Study notes: a helical minibinder at a thioredoxin-domain active site

The most distinctive feature of this site is a tryptophan just before a Cys-Gly-Val-Cys motif, the kind of active-site sequence that thioredoxin-like proteins use for redox chemistry. The target is a thioredoxin domain-containing protein from Comamonadaceae, and the sequence shown may be only one of its domains. The binder is a 92-residue helical minibinder. Structures and outcomes here are all computed, not measured, so real experiments could tell a different story.

Target sequence: MANASAIEPTVRVVCLCASWCGVCRDFVSQYQETMRATPSVVFDWYDIEDDVERLGDVDVESFPCILIGVQGEPVFFGPITPNRGSLELLIQRAPNMTPLPQSQVDRDRLETILRIK
Starting binder sequence: PSFQRRAYLLFKEVRRRGSPPLRAFLKALLKRASESPAVERVVARLYELYRRSPDAFLRALEGLERAVEARGGRVSPEEIEALGARYVALAQ

The predicted pose of the binder on its target:
């Protein structure tokens, strides 16, 4: 039986990558290790080409690109150093981050991505 | 712009206007470019053409795709570079 503790997680992490990004391919194991170490966080991984219908037209400067939502609000969107330590540090900081401003390019798109089941 | 940014912008253009075979070709080309400076230079040339004329970019990419396909799909990075330069020039 689901209870109140089973409501939507407060932190969701989405990684956007592409098949032509070697750094992304090397990052997969680090991402999986981070996921195993933080079971309270929801993790997703999307390929910008294979998952384009679900992602829509999102503007990405470089890969891997991380989107973090806290209670459905985007608080971070951008590239990271692709290792477990950098990702863990970002996750630890996320609850204290200010949501991205309403003027953030593609903010509505980022909110939609955070709602993908 | 960085290689990844150029790659992403070209992908978006081909997603909008390219055929499924052309999308598959660009995906493979970008993957090779991530591993080869010669192919990366082709992507850079295609990007510069795209900036000036998206239509010319699509023509060049289509020509390159057909040329690679005619060679059985297995062409060296240096051959890709030479073909890329040729088809960029022809599309202008």
């Amino acid at each position: 039986m689901a209870n109140a503790s089973a409501i939507e997680p407060t932190v969701r992490v989405v990684c956007l990558c592409a098949s032509w990004c070697g750094v992304c391919r090397d990052f997969v194991s680090q991402y999986q290790e981070t996921m195993r170490a933080t079971p309270s966080v929801v993790f997703d991984w999307y390929d910008i080409e294979d998952d384009v219908e679900r992602l829509g037209d999102v503007d990405v400067e470089s890969f891997p690109c991380i989107l973090i939502g806290v209670q459905g609000e985007p608080v971070f969107f951008g590239p990271i150093t692709p290792n477990r330590g950098s990702l863990e540090l970002l996750i630890q900081r996320a609850p204290n981050m200010t949501p991205l401003p309403q003027s953030q390019v593609d903010r509505d798109r980022l909110e939609t991505i955070l709602r993908i089941k | 712009p960085s290689f990844q940014r150029r790659a992403y912008l070209l992908f978006k253009e081909v997603r909008r206007r390219g055929s499924p075979p052309l999308r598959a070709f660009l995906k493979a080309l970008l993957k090779r470019a991530s591993e080869s400076p010669a192919v990366e230079r082709v992507v850079a040339r295609l990007y510069e053409l795209y900036r000036r004329s998206p239509d010319a970019f699509l023509r060049a990419l289509e020509g390159l795709e057909r040329a690679v396909e005619a060679r059985g799909g297995r062409v060296s990075p240096e051959e890709i570079e030479a073909l890329g330069a040729r088809y960029v020039a022809l599309a202008q």

The tryptophan is target W20. Around it lie target S19, C21 and R25, and nearby runs an acidic stretch that includes target D47, E49, D50, D57, D59 and E61, interspersed with greasy I48, V52, V58, V60 and F63. The binder meets this surface with two helices. In the starting model, helix 1 brings Q4, R5, A7, Y8, F11, K12 and R15, while helix 2 brings K27, L30, K31 and E35. Each question below compares a variant with the parent sequence, meaning the best design so far.

What does the mutation F11I do in the middle of helix 1, where an aromatic ring gives way to a smaller, branched side chain?
Result: No predicted change, so the parent sequence stays. F11 rests against target I48 and E49; I11 keeps only the E49 contact. Isoleucine is still greasy, which may be why the smaller side chain is tolerated.

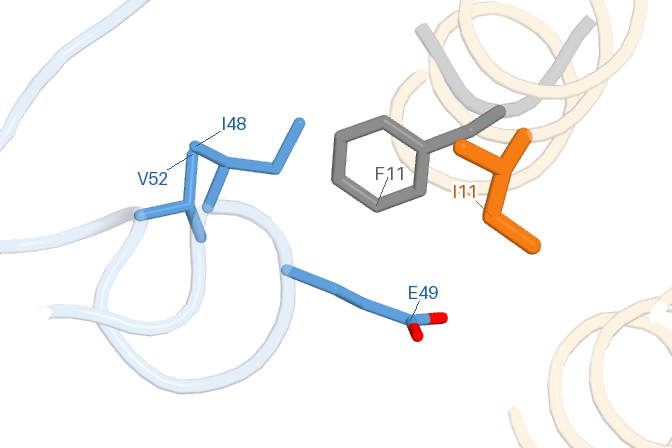
Close-up of F11I, with the old side chain in gray, the new one in orange and target residues I48, E49 and V52 in blue. Only one of the repeated predictions is pictured each time, with dashes for its possible hydrogen bonds; the text counts only contacts that most of the models share.

Is a larger aromatic welcome at position 8 of helix 1, in the variant Y8W?
Result: A predicted loss, and the parent sequence is kept. Y8 nestles among target I48, V58, D59, V60 and F63 and hydrogen-bonds to the backbone of V58. For W8 the model offers no placement worth trusting, so its contacts are unknown. Tryptophan's extra bulk may be hard to fit in this spot.

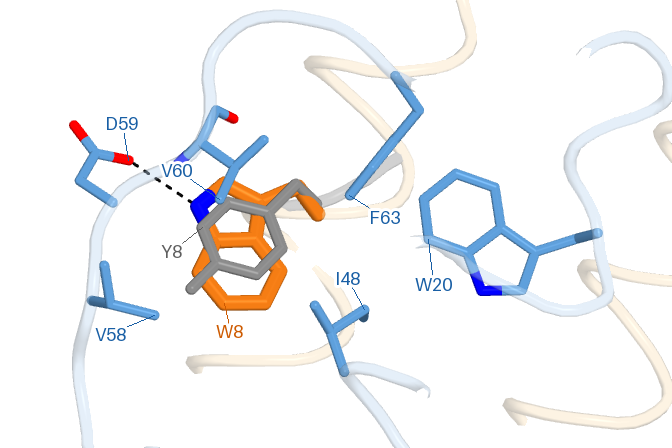
Close-up of Y8W beside target residues W20, I48, V58, D59, V60 and F63.

Position 5, near the start of helix 1, carries an arginine. Does the mutation R5K, which keeps the positive charge, preserve its role?
Result: It brings a predicted loss and is not carried forward. R5 forms salt bridges with target D59 and E61, lies against E61, and hydrogen-bonds to the backbone of V60. K5 has no reliable modelled position. Positive charge alone seems not to be enough, perhaps because lysine has fewer hydrogen-bonding groups than arginine.

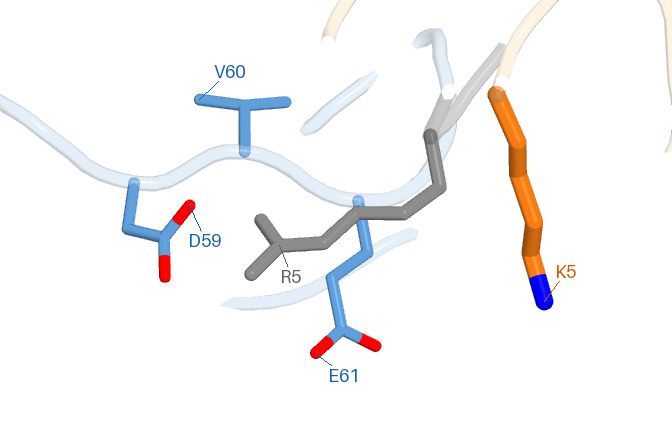
Close-up of R5K beside target residues D59, V60 and E61.

What follows from Q4A/A7L/E35A, which trims two polar side chains and enlarges a small one, across both helices?
Result: A large predicted loss, so the parent sequence is unchanged. Q4 touches target F63 and hydrogen-bonds to its backbone, A7 sits against W20, and E35 pairs with R25 in a salt bridge. None of the replacements is placed with confidence. Removing E35's charge would remove its attraction to R25, but the variant cannot show how much each mutation contributes.

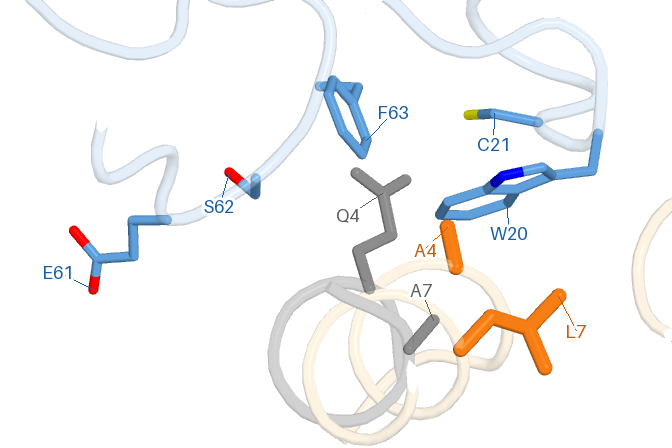
Close-up of Q4A and A7L beside target residues W20, C21, E61, S62 and F63.

How does the binder fare with S2A/R5W/Y8E, one mutation in the loop before helix 1 and two within the helix?
Result: Here too there is a large predicted loss, and the parent sequence stands. S2 makes only slight contact with target E61, whereas R5 holds D59 and E61 by charge and Y8 fills the greasy patch around I48, V60 and F63. All three new side chains lack a dependable pose. Swapping arginine's charge for a neutral ring and adding an acid near target acids both look unfavorable, though the two effects cannot be separated.

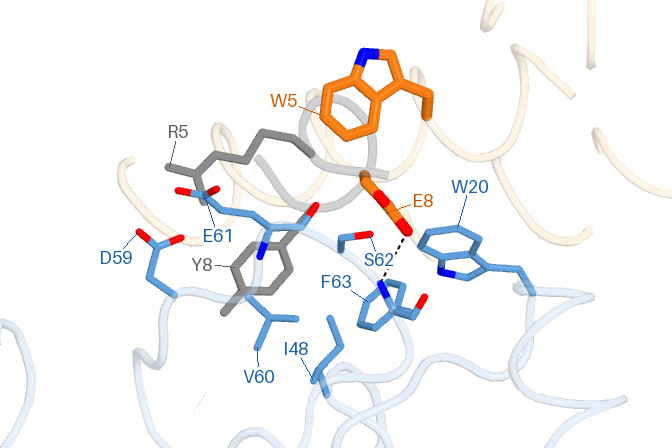
Close-up of Y8E and R5W beside target residues W20, I48, D59, V60, E61, S62 and F63.

On helix 2, what does K27R change, given that both side chains are long and positively charged?
Result: A predicted gain, and R27 enters the parent sequence. K27 lies along target E49 and forms a salt bridge with D50. R27 keeps both contacts, extends its salt bridges to E49, and adds a hydrogen bond to S19. Arginine's larger charged group, with more hydrogen-bonding positions, plausibly suits this acidic corner.

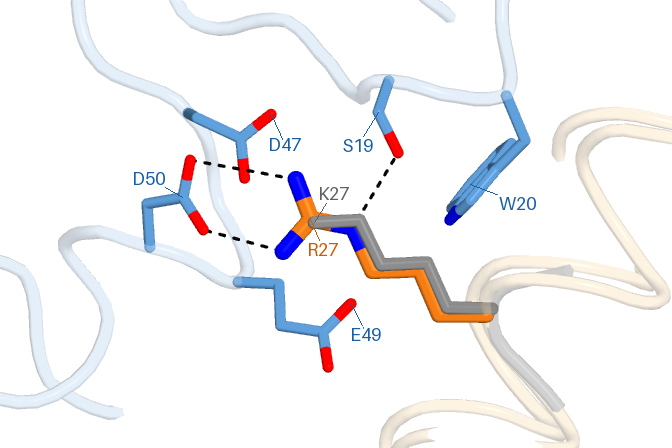
Close-up of K27R beside target residues S19, W20, D47, E49 and D50.

Leucine and isoleucine have the same atoms in a different arrangement. Does L30I on helix 2 matter?
Result: It does, with a predicted loss, and L30 is retained. Both side chains rest against target W20, but with I30 the binder's F11 no longer reaches I48. The different branching may fit less well against the tryptophan, although the contact at position 30 itself is preserved.

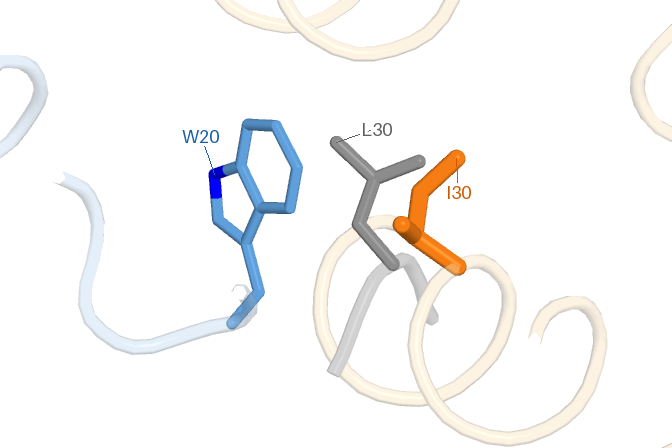
Close-up of L30I beside target residue W20.

What if the long, charged arginine farther along helix 1 becomes a shorter ring, as in R15H?
Result: A large predicted gain, and H15 joins the parent sequence. R15 touches target V52 and hydrogen-bonds to the backbone of G56; H15 keeps V52 but gives up the hydrogen bond. The listed contacts therefore do not explain the improvement.

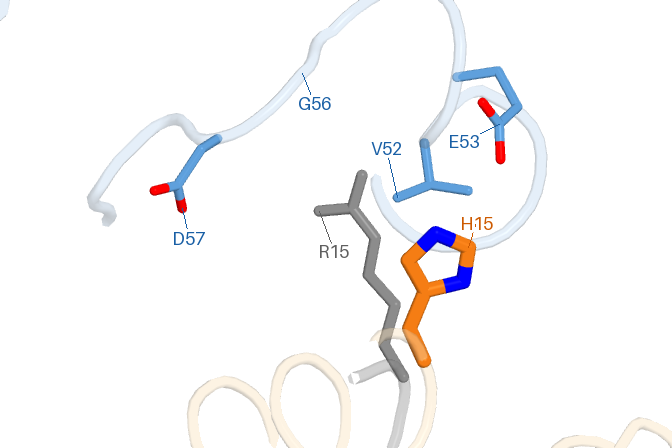
Close-up of R15H beside target residues V52, E53, G56 and D57.

Near the beginning of helix 1, can a greasy aromatic replace a polar side chain, as in Q4F?
Result: A large predicted loss, so Q4 stays in the parent sequence. Q4 contacts target W20 and F63 and hydrogen-bonds to the F63 backbone. F4 loses that bond but adds contact with C21, while the binder's S34 gains a hydrogen bond to the W20 backbone and Y8 loses touch with F63. Phenylalanine's bulk may be awkward here, but the contacts alone do not account for so large a drop.

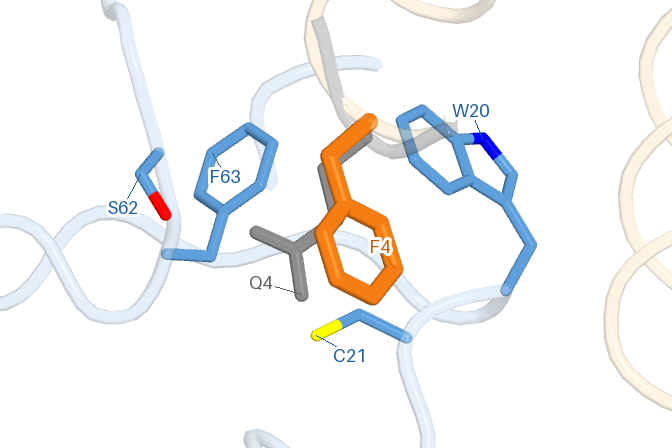
Close-up of Q4F beside target residues W20, C21, S62 and F63.

What is the combined effect of R5E/K31N/S34N, one mutation on helix 1 and two on helix 2?
Result: A large predicted loss; the parent sequence is kept. R5 engages target D59 and E61 through opposite charges, K31 just grazes W20, and S34 rests against W20. The model gives no trustworthy position for any of the three replacements. An acid at position 5 would be expected to repel the target's acids, but the shares of the other two mutations remain unknown.

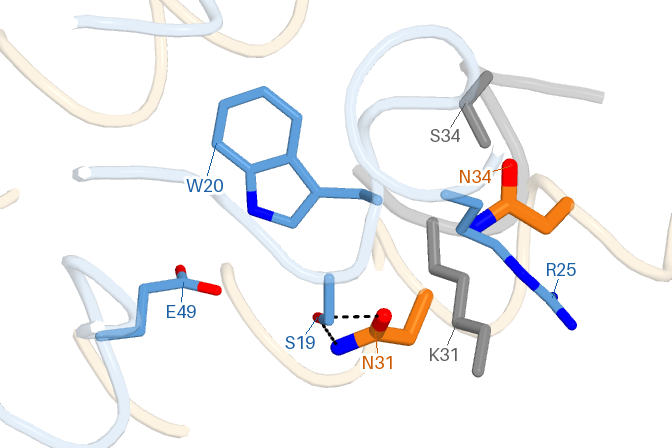
Close-up of K31N and S34N beside target residues S19, W20, R25 and E49.

F3 sits at the very start of helix 1. Does F3L, which swaps its ring for a smaller greasy side chain, alter the design?
Result: A predicted loss, and F3 is retained. F3 has only marginal contact with target W20, and L3 has no stable contact at all. Elsewhere K12 gains a hydrogen bond to the G56 backbone, R27 gains one to S19, and K31 moves against W20 as S34 leaves it. These shifts do not explain the result; losing an aromatic ring near the tryptophan might contribute.

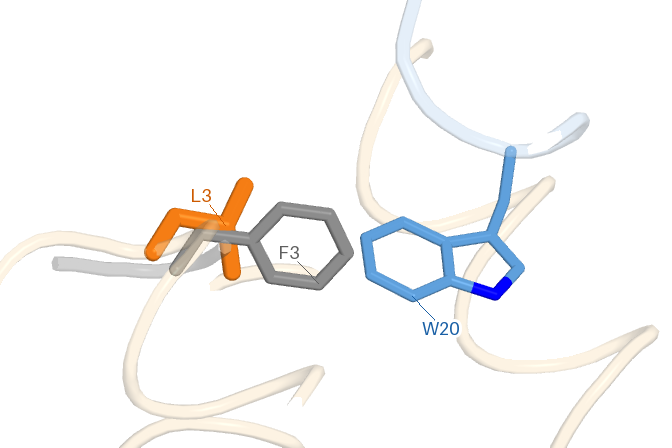
Close-up of F3L beside target residue W20.

What happens when the charge on helix 2 is reversed by K31D?
Result: The prediction is essentially level, and the parent sequence keeps K31. That lysine only brushes target W20. D31 hydrogen-bonds to S19, as does R27 in this model. A weakly engaged side chain may leave little to lose, while the new polar contacts bring no predicted benefit.

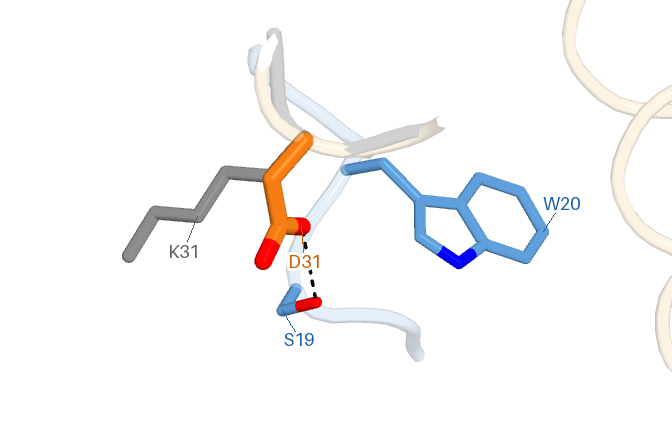
Close-up of K31D beside target residues S19 and W20.

Would a greasy side chain at position 34, as in S34L, make better use of the tryptophan nearby?
Result: No change is predicted, so S34 remains. Both S34 and L34 contact target W20. With L34, the binder's R27 also hydrogen-bonds to S19, and K31 reaches S19 and W20. The larger greasy surface seems to be tolerated without adding predicted strength.

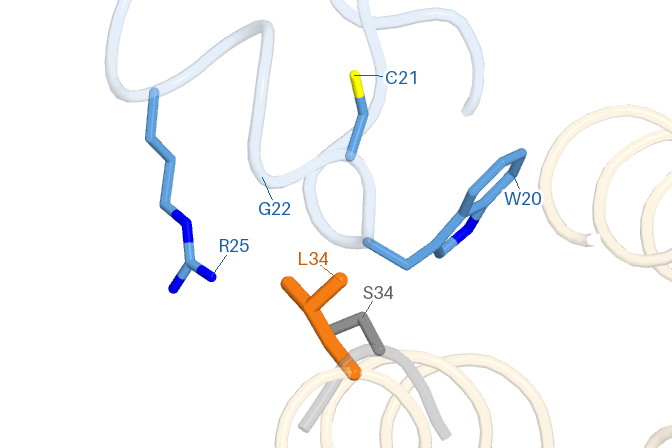
Close-up of S34L beside target residues W20, C21, G22 and R25.

Back at position 5, what does R5S do, replacing a long charged side chain with a short neutral one?
Result: A large predicted loss, and R5 is kept. The arginine's salt bridges with target D59 and E61 and its hydrogen bond to the V60 backbone all vanish, leaving S5 with only a contact to E61. Serine has no charge to offer these acids, which probably accounts for much of the drop.

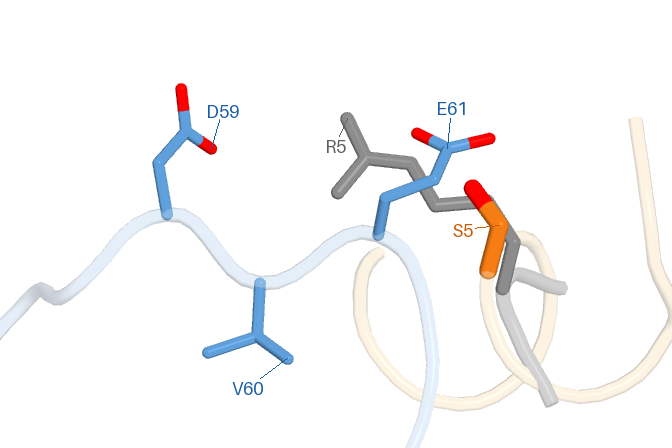
Close-up of R5S beside target residues D59, V60 and E61.

How does Q4P/A7G/K31Y behave, with two mutations on helix 1 and an aromatic placed on helix 2?
Result: A predicted gain, and all three mutations enter the parent sequence together. P4 keeps contact with target F63 but loses W20 and the backbone hydrogen bond; G7 makes less contact with W20 than A7 did. Y31, by contrast, spans S19, W20 and R25, where K31 only skimmed W20. F3 now meets W20, R27 hydrogen-bonds to S19, and S34 trades its W20 side-chain contact for a hydrogen bond to that residue's backbone. Y8 loses F63. The aromatic ring of Y31 may suit the tryptophan, but the gain belongs to the set.

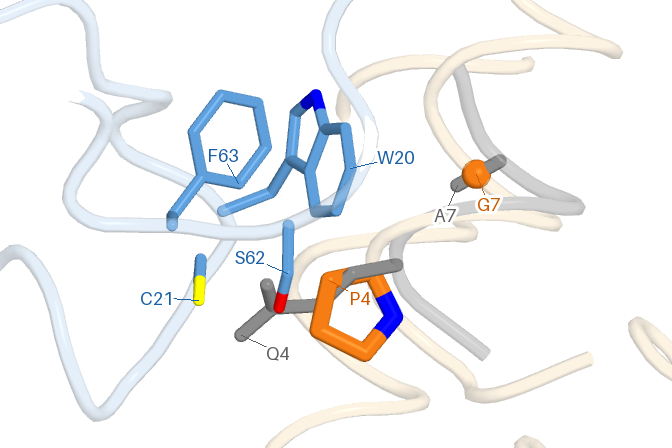
Close-up of Q4P and A7G beside target residues W20, C21, S62 and F63.

Does position 8 need its aromatic ring and hydroxyl, or will the smaller, purely greasy side chain of Y8I serve?
Result: The two are predicted to be about equal, so Y8 stays in the parent sequence. Y8 touches target I48, D59 and V60 and hydrogen-bonds to the V58 backbone. I8 gives up that bond and D59 but meets W20, I48, V60 and F63, while K12 picks up a hydrogen bond to the V58 backbone. Greasy contact may offset the lost polar one.

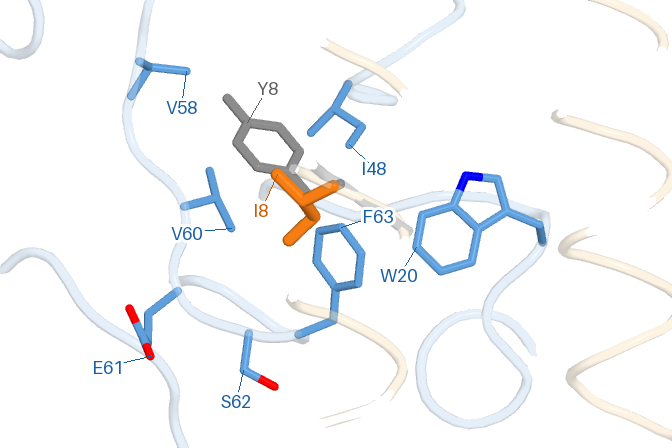
Close-up of Y8I beside target residues W20, I48, V58, V60, E61, S62 and F63.

The overall best design is therefore the starting sequence with Q4P/A7G/R15H/K27R/K31Y, a large predicted gain over the start.

Final binder sequence: PSFPRRGYLLFKEVHRRGSPPLRAFLRALLYRASESPAVERVVARLYELYRRSPDAFLRALEGLERAVEARGGRVSPEEIEALGARYVALAQ

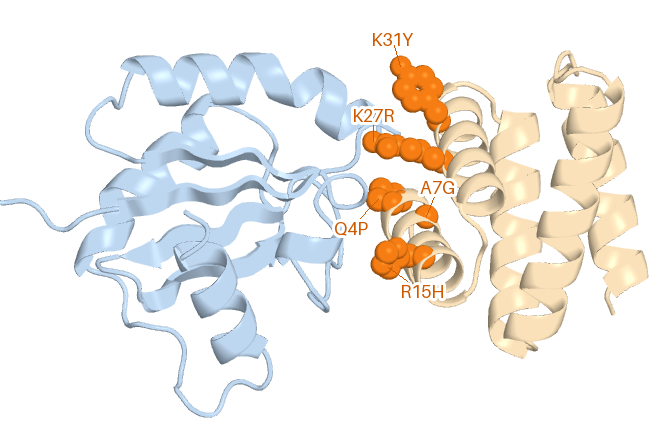
The whole final complex, with the target in pale blue, the binder in pale orange and the side chains that differ from the start as orange spheres.

What does this target want from a binder? The predictions favor arginine at positions 5 and 27, facing the target's acids. At position 5, lysine, serine and every set containing another residue lose, so neutral or acidic replacements are best avoided. Position 8 favors a greasy side chain of moderate size: tyrosine and isoleucine rank alike, tryptophan loses, and glutamate appears only in a losing set. Around target W20, the predictions favor phenylalanine at 3 and leucine at 30. Tyrosine at 31 is promising but was tested only alongside Q4P and A7G, so neither it nor those two partners can claim the gain alone. Phenylalanine at 4 is disfavored. Position 11 accepts phenylalanine or isoleucine, and position 34 serine or leucine. Histidine at 15 is strongly favored over arginine, for reasons the contacts leave open.